# Fitting a minibinder to a DUF2147 protein

A helix that binds against beta strands has a chemical problem to solve. It must cover nonpolar side chains without stranding the nearby backbone groups and charges, which lose their water when a partner arrives. The site here, on a DUF2147 domain-containing protein from the Parcubacteria group, presented that mixture, with aromatic and acidic residues spread over strands and loops.

Target sequence: MAMKRIAILLTLCLLSNSVQASDDPSEIYGFWATEDNGRIEIRPCANNVGTLCGIIHDADTDAASLKRNGHVLLEEFIYSGDRSWKKGLIHDPEGGGTYNGKLYLLDKDTVKLKGCAWIFCGSKIWTRIHEEESRMR

Starting 64-residue minibinder: SREEIQAQKEKIRSIIREKVASGQLSAEDADTLLSKLDAIDISKPQGRQWFVMLEIGKKLQQSQ

Structure prediction before any mutation:
């Protein structure tokens, strides 16, 4: 019946089980630094925990940073496998425009954000902020 | 990259000129978009500039 070659299956299970880290969509959660000293919190969207949101949490206390903090920059990003999130929305905090976005977790400390409007696209690289620097009140 | 951003700026400028010539974009709107494009300083971090380029792209998509 289905029990033949049990010895071969046991060997394969040992090799398979202990080698690879999972594809964990929650690995992208946390705080990320932008190239221009911005800080973004990536977390599940409050109104749809199956999607990702990105919230502006800049550390600077100048008037411009205080006005941007709390704005939803990234919304409705959908995990699409292979460490990618697609069909997301990018909201310009100053101009008010909304653009299509994709996120790629390149490694545990590096994310790529791609934004497009029509035929024009651009990408940004964000780096993870570790715990002591990520906390803001 | 800086080279990609500069190439994209020149492509946008060319499209603006074509749309004005064909009547799809008014000269007043073209001047506004060109002023925004010319204000992009590719020697500095690209936070705001990235959004400005996307905004111009979206407006050009919507013109006719």

However plausible they look, all structures and binding effects here were computed, not measured.

The starting binder used helix 1 to surround target F120, while helix 3 lay against a patch that included target I90, Y99 and G115. Each variant was made from, and compared with, the best design up to that point, called the parent.

## 1. K11F, I12V and L54I

Incorporating K11F, I12V and L54I was predicted to reduce affinity sharply. In the parent, binder K11 and I12 on helix 1 rested against target F120, and L54 on helix 3 met target Y99, G115, C116 and A117. The variant could not be placed reliably on the target, and no single mutation could be blamed.

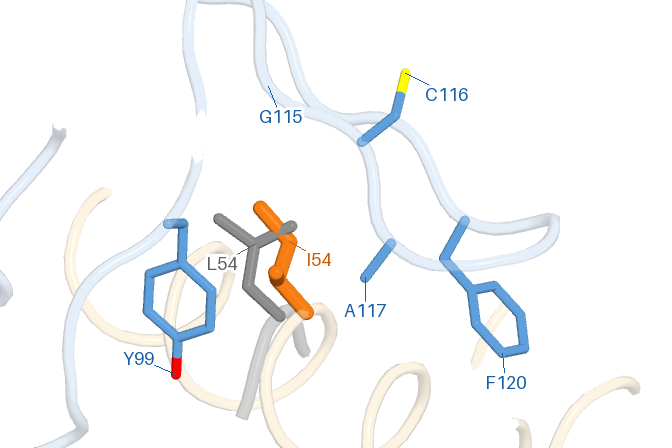
L54I beside target Y99, G115, C116 and A117, with the old side chain gray, the new one orange and target residues blue. The close-ups each come from a single predicted structure, whose polar contacts are dashed; only those that persist from model to model count as bonds in the text.

## 2. F51H

F51H rendered the binder far less potent than the parent in the prediction. The phenyl ring, on helix 3, had nestled among target L73, I90, D92, P93 and Y99, whereas histidine yielded no dependable binding pose. A smaller, more polar ring probably suited this largely nonpolar patch poorly.

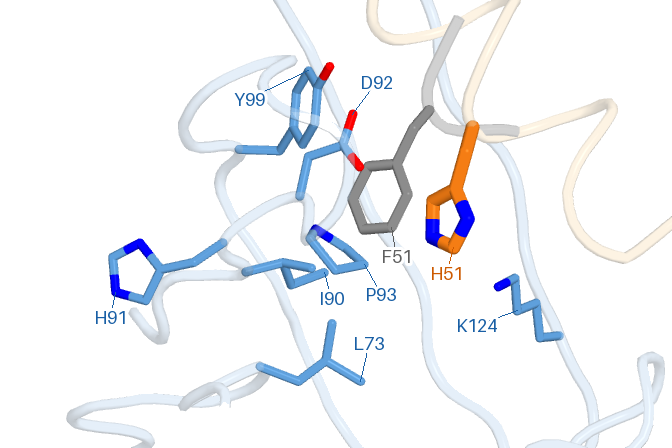
F51H among target L73, I90, D92, P93 and Y99.

## 3. I15T

With I15T, modelled binding improved, and this variant became the parent. Isoleucine on helix 1 had touched target F120, and threonine reached target W118 as well. Elsewhere, binder K11 gained a hydrogen bond to the backbone of target I119, binder K19 met target W118, and binder L60 met target F120. The smaller side chain may have let the helices settle closer to these aromatic rings.

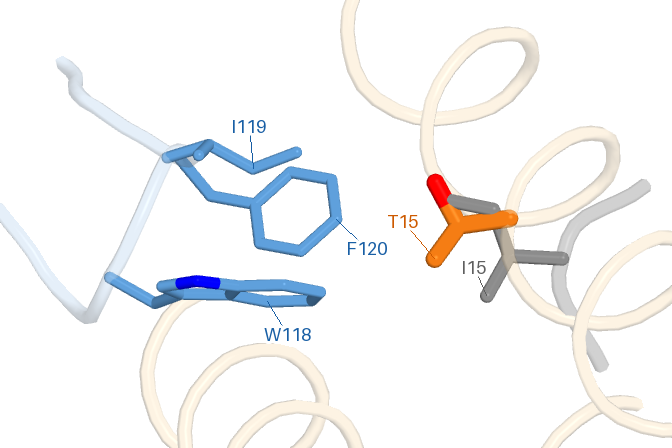
I15T next to target W118, I119 and F120.

## 4. Q8L, G47I and G57W

Introducing Q8L, G47I and G57W cut the computed affinity severely and left the binding pose uncertain. Binder Q8 had leaned on target F120 and hydrogen-bonded to the backbone of target C121, which a leucine side chain cannot do. The backbone of binder G47, in a loop, had bonded to target D36, while binder G57 on helix 3 grazed target A117, W118 and F120. Crowding at either glycine was plausible, but the effects could not be separated.

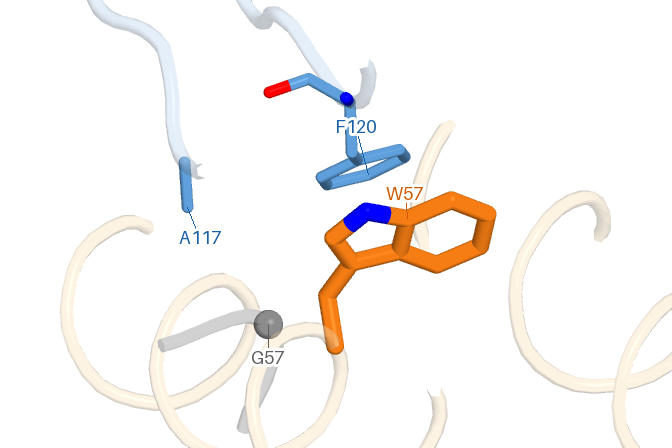
G57W near target A117 and F120.

## 5. G47Q, L54R and G57D

G47Q, L54R and G57D were expected to make the binder much less potent. No trustworthy complex emerged. Besides enlarging the loop glycine, the mutations put charges where helix 3 had faced target Y99, A117 and F120. Burying charge is costly, although any of the three could have been responsible.

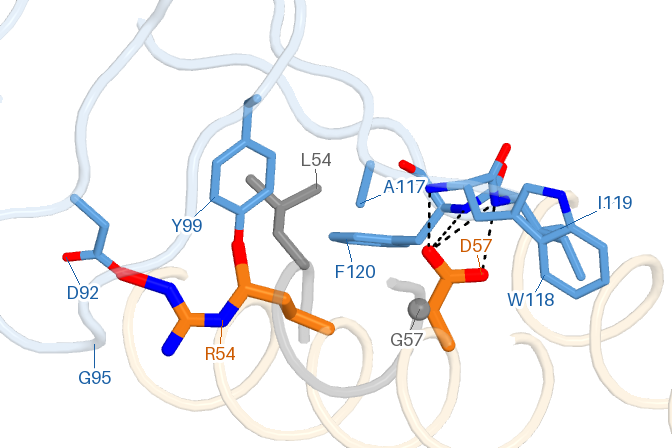
L54R and G57D with target Y99, A117, W118 and F120.

## 6. W50L

With W50L, predicted binding strengthened, and the mutation was carried forward. Tryptophan on helix 3 had contacted target I90, L113, G115, G122 and K124, and hydrogen-bonded to the G122 backbone. Leucine kept only the packing against target G122 and K124, while binder Q8 gained packing against target C121. The shrunken footprint did not explain the gain, though a compact side chain may have let the binder sit more comfortably.

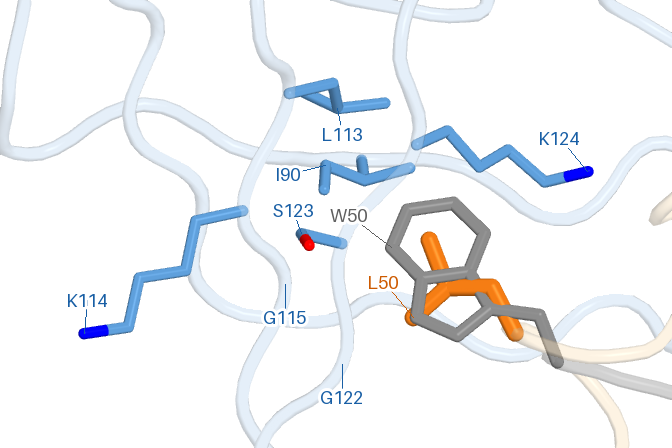
W50L among target I90, L113, G115, G122 and K124.

## 7. I12M

Incorporating I12M left the predicted affinity about the same, so the parent stayed. Methionine lay against target F120 just as isoleucine had, suggesting that either nonpolar shape served at this spot on helix 1.

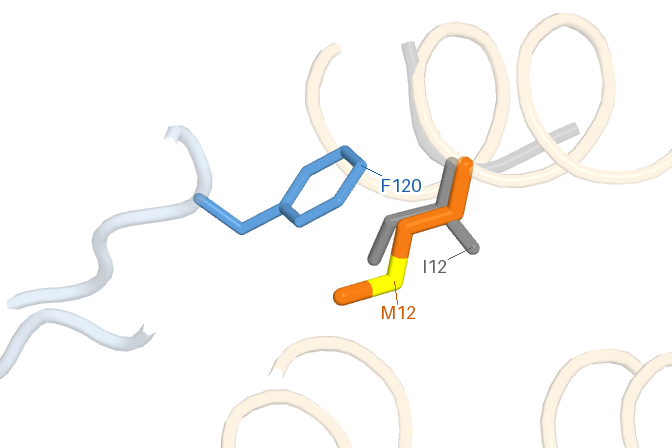
I12M beside target F120.

## 8. L54I

L54I alone made the binder far less potent in the model. Leucine had fitted against target Y99, G115, C116 and A117, but isoleucine gave no reliable pose. Because the two are isomers, shape was the likely cause: isoleucine branches right beside the backbone, and leucine one carbon farther out.

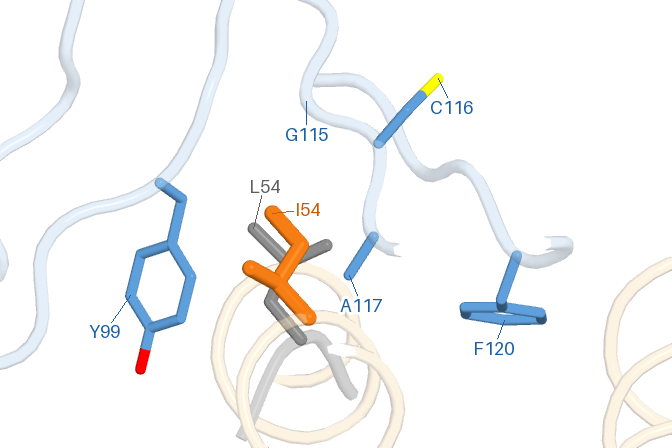
L54I with target Y99, G115, C116 and A117.

## 9. L54V

With L54V, computed binding weakened greatly, and the binder's placement was again unresolved. Valine shares isoleucine's early branch and is shorter, so it probably could not reproduce leucine's fit between target Y99 and the strand from G115 to A117.

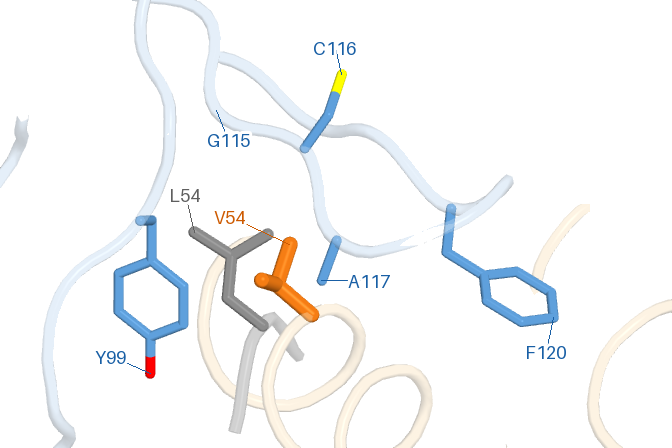
L54V with target Y99, G115, C116 and A117.

## 10. G47Q, L50D and G57Y

Combining G47Q, L50D and G57Y was predicted to lower affinity steeply, with no convincing pose. In this parent, the backbone of binder G47 hydrogen-bonded to target K124, and binder L50 rested on target G122 and K124. A carboxylate in place of that leucine, or bulk at either glycine, could have disrupted the fit.

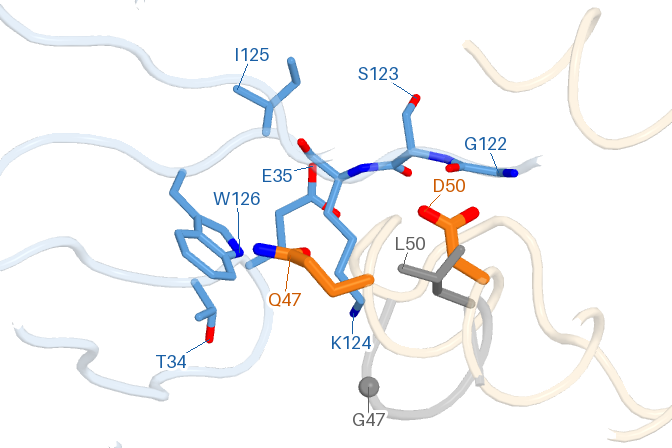
L50D and G47Q, with the variant laid onto the parent's pose, near target E35, G122, S123 and K124.

## 11. L60I

L60I was expected to leave the binder less potent than the parent. Leucine, late in helix 3, had spanned target W118 and F120, but isoleucine held only F120. Binder K19 also lost target W118, although binder Q8 picked up target F120. Poorer coverage of the target's tryptophan seemed the likely cost.

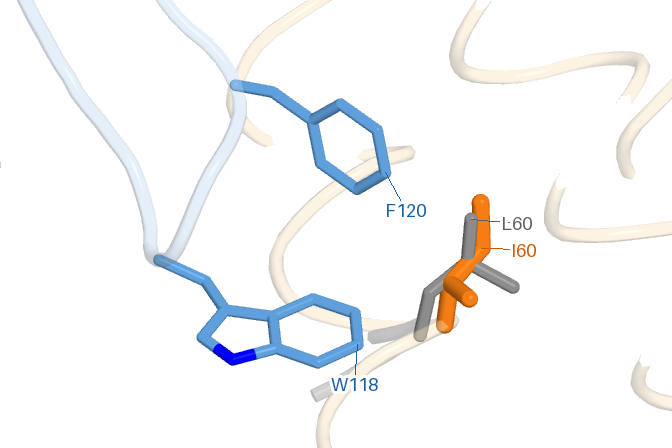
L60I beside target W118 and F120.

## 12. L50Y

With L50Y, modelled binding fell sharply. Tyrosine kept the contacts with target G122 and K124, added S123 and hydrogen-bonded to the G115 backbone, while binder Q8 gained target F120. These additions did not account for the loss. Taken with the tryptophan result, they suggested that a large aromatic ring fitted here less well than leucine, even when it made a hydrogen bond.

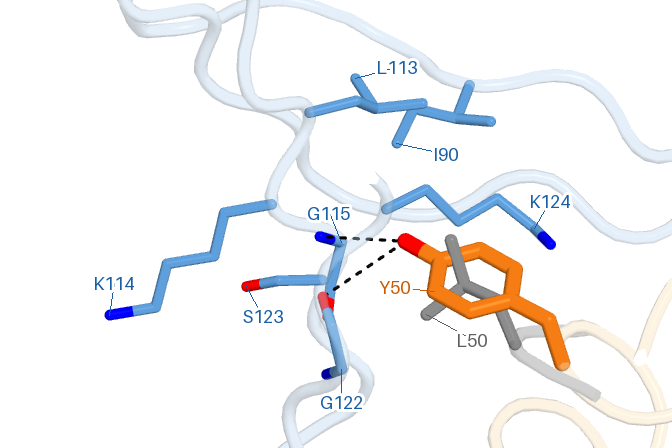
L50Y among target G115, G122, S123 and K124.

## 13. R48Y

Incorporating R48Y greatly reduced the predicted affinity. Arginine on helix 3 had formed salt bridges with target D92 and E94, whereas tyrosine lay against target R68 and P93. Binder F51 also lost target L73, and binder Q8 lost its packing on target C121. A neutral ring probably could not replace a positive charge facing the acidic pair.

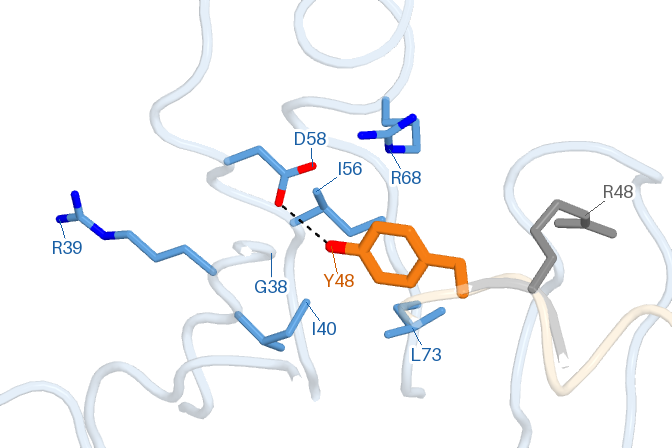
R48Y with target residues including R39, D58, R68 and L73.

## 14. S14E, T15I and Q46T

S14E, T15I and Q46T together rendered the binder much less potent in the calculation. Binder position 14 made no lasting contact either way. Loop position 46 shifted from target E35 to D36, keeping its backbone bond to target K124. Binder I15 still touched target W118 and F120, but binder Q8 stopped packing on target C121, and the binder K11 and K19 contacts that had arrived with threonine vanished. That cast suspicion on T15I without isolating it.

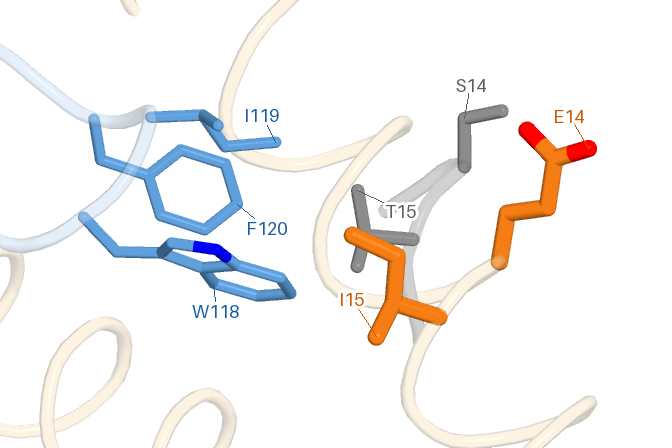
T15I and S14E near target W118, I119 and F120.

## 15. L54H

With L54H, predicted binding became far weaker, and no credible pose was found. A flat, polar ring was apparently no better than isoleucine or valine at matching leucine's fit against target Y99, G115, C116 and A117.

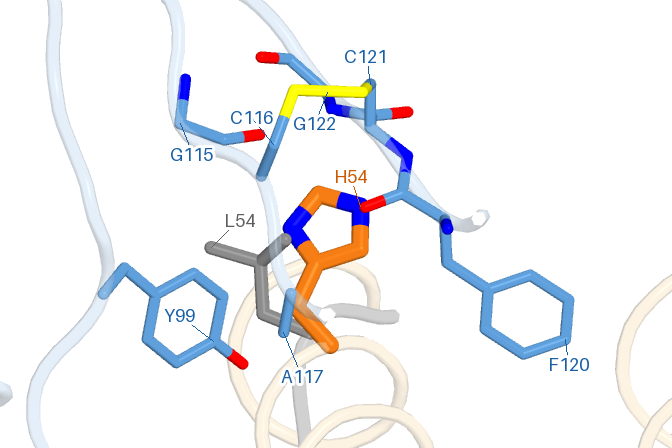
L54H with target Y99, G115, C116, A117 and F120.

## 16. Q64W

Introducing Q64W caused a large drop in computed affinity. The binder's terminal glutamine had only brushed target W118, and tryptophan found no steady partner on the target. So small a change in contacts did not explain the result.

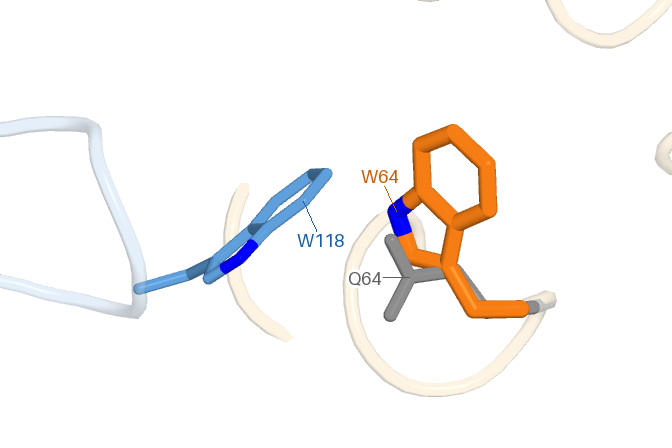
Q64W near target W118.

## 17. I12M, D41S and P45F

I12M, D41S and P45F were predicted to render the binder more potent, and all three were kept. Binder M12 stayed on target F120, and loop position 41 had no stable target contact before or after. Binder P45 had skimmed target E35 and D36, whereas F45 skimmed target S123, and binder Q46 lost its backbone bond to target K124. The contacts offered no clear explanation. Since I12M alone had been neutral, the gain presumably involved one or both loop mutations.

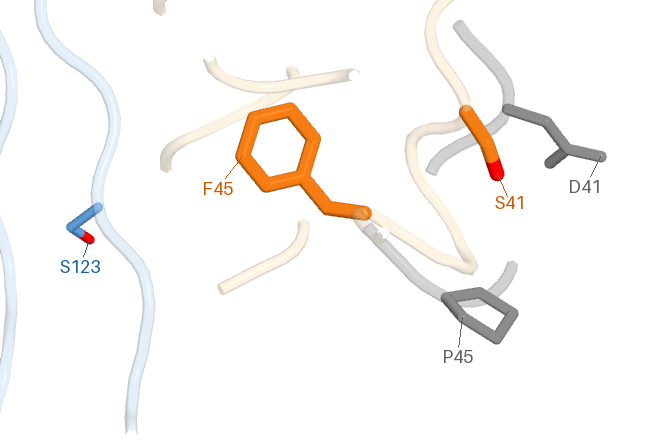
P45F and D41S, with the old binder laid onto the new pose, shown with target S123.

## 18. F51H

With F51H in the new parent, modelled binding weakened drastically. Phenylalanine had contacted target L73, I90, H91, D92, P93 and Y99, and histidine again left the pose undetermined. The same result in two backgrounds strengthened the inference that this patch preferred a nonpolar ring.

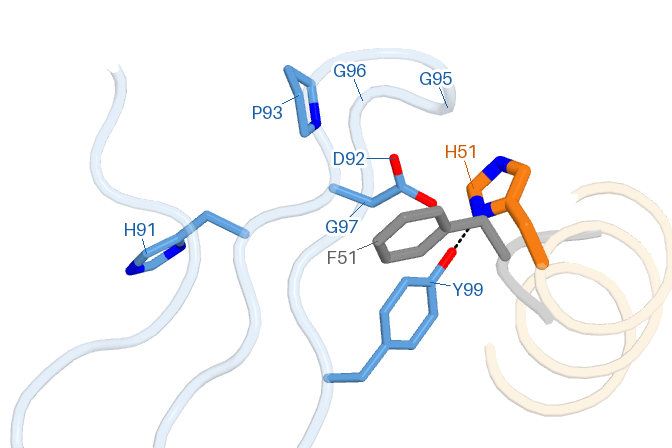
F51H beside target H91, D92, P93 and Y99.

## What this target wants from a binder

The best design was variant 17, which carried I12M, I15T, D41S, P45F and W50L. It was predicted to bind far better than the start, and its interface was modelled with confidence.

Final sequence: SREEIQAQKEKMRSTIREKVASGQLSAEDADTLLSKLDAISISKFQGRQLFVMLEIGKKLQQSQ

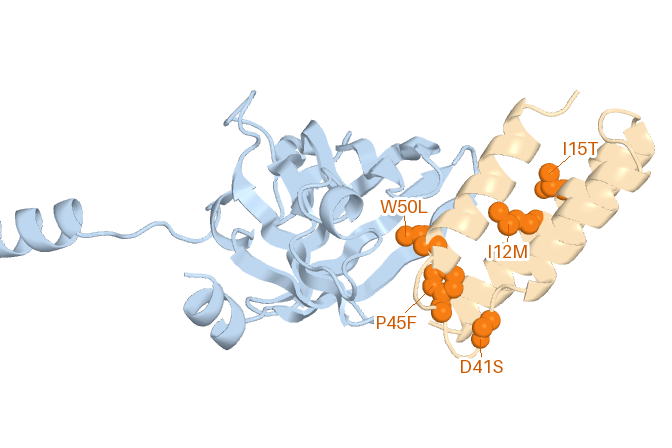
The whole final complex, with the target pale blue, the binder pale orange and side chains that differ from the start as orange spheres.

On binder helix 3, the predictions favored a positively charged arginine at 48 facing target D92 and E94, a nonpolar phenylalanine at 51 among target L73, I90 and Y99, and specifically leucine at 54 against target Y99 and G115 to A117. They also preferred leucine at 50, over target G122 and K124, and at 60, across target W118 and F120. Binder K58 bonded to the backbone of target T98 and binder Q61 touched target W118, but neither was varied.

On helix 1, they favored a small threonine at 15 beside target W118 and F120, and accepted isoleucine or methionine at 12. Binder Q8 and K11 supplied hydrogen bonds to the target backbone at C121 and I119, respectively, and binder K19 helped cover target W118.

The predictions argued against histidine at binder positions 51 and 54, branching beside the backbone at 54 and 60, large aromatics at 50, tyrosine at 48 and tryptophan at 64. Binder G47 and G57 looked safest left alone, although they were only changed alongside other mutations. Overall, side-chain shape and chemistry appeared to matter more than how much of the target a residue touched.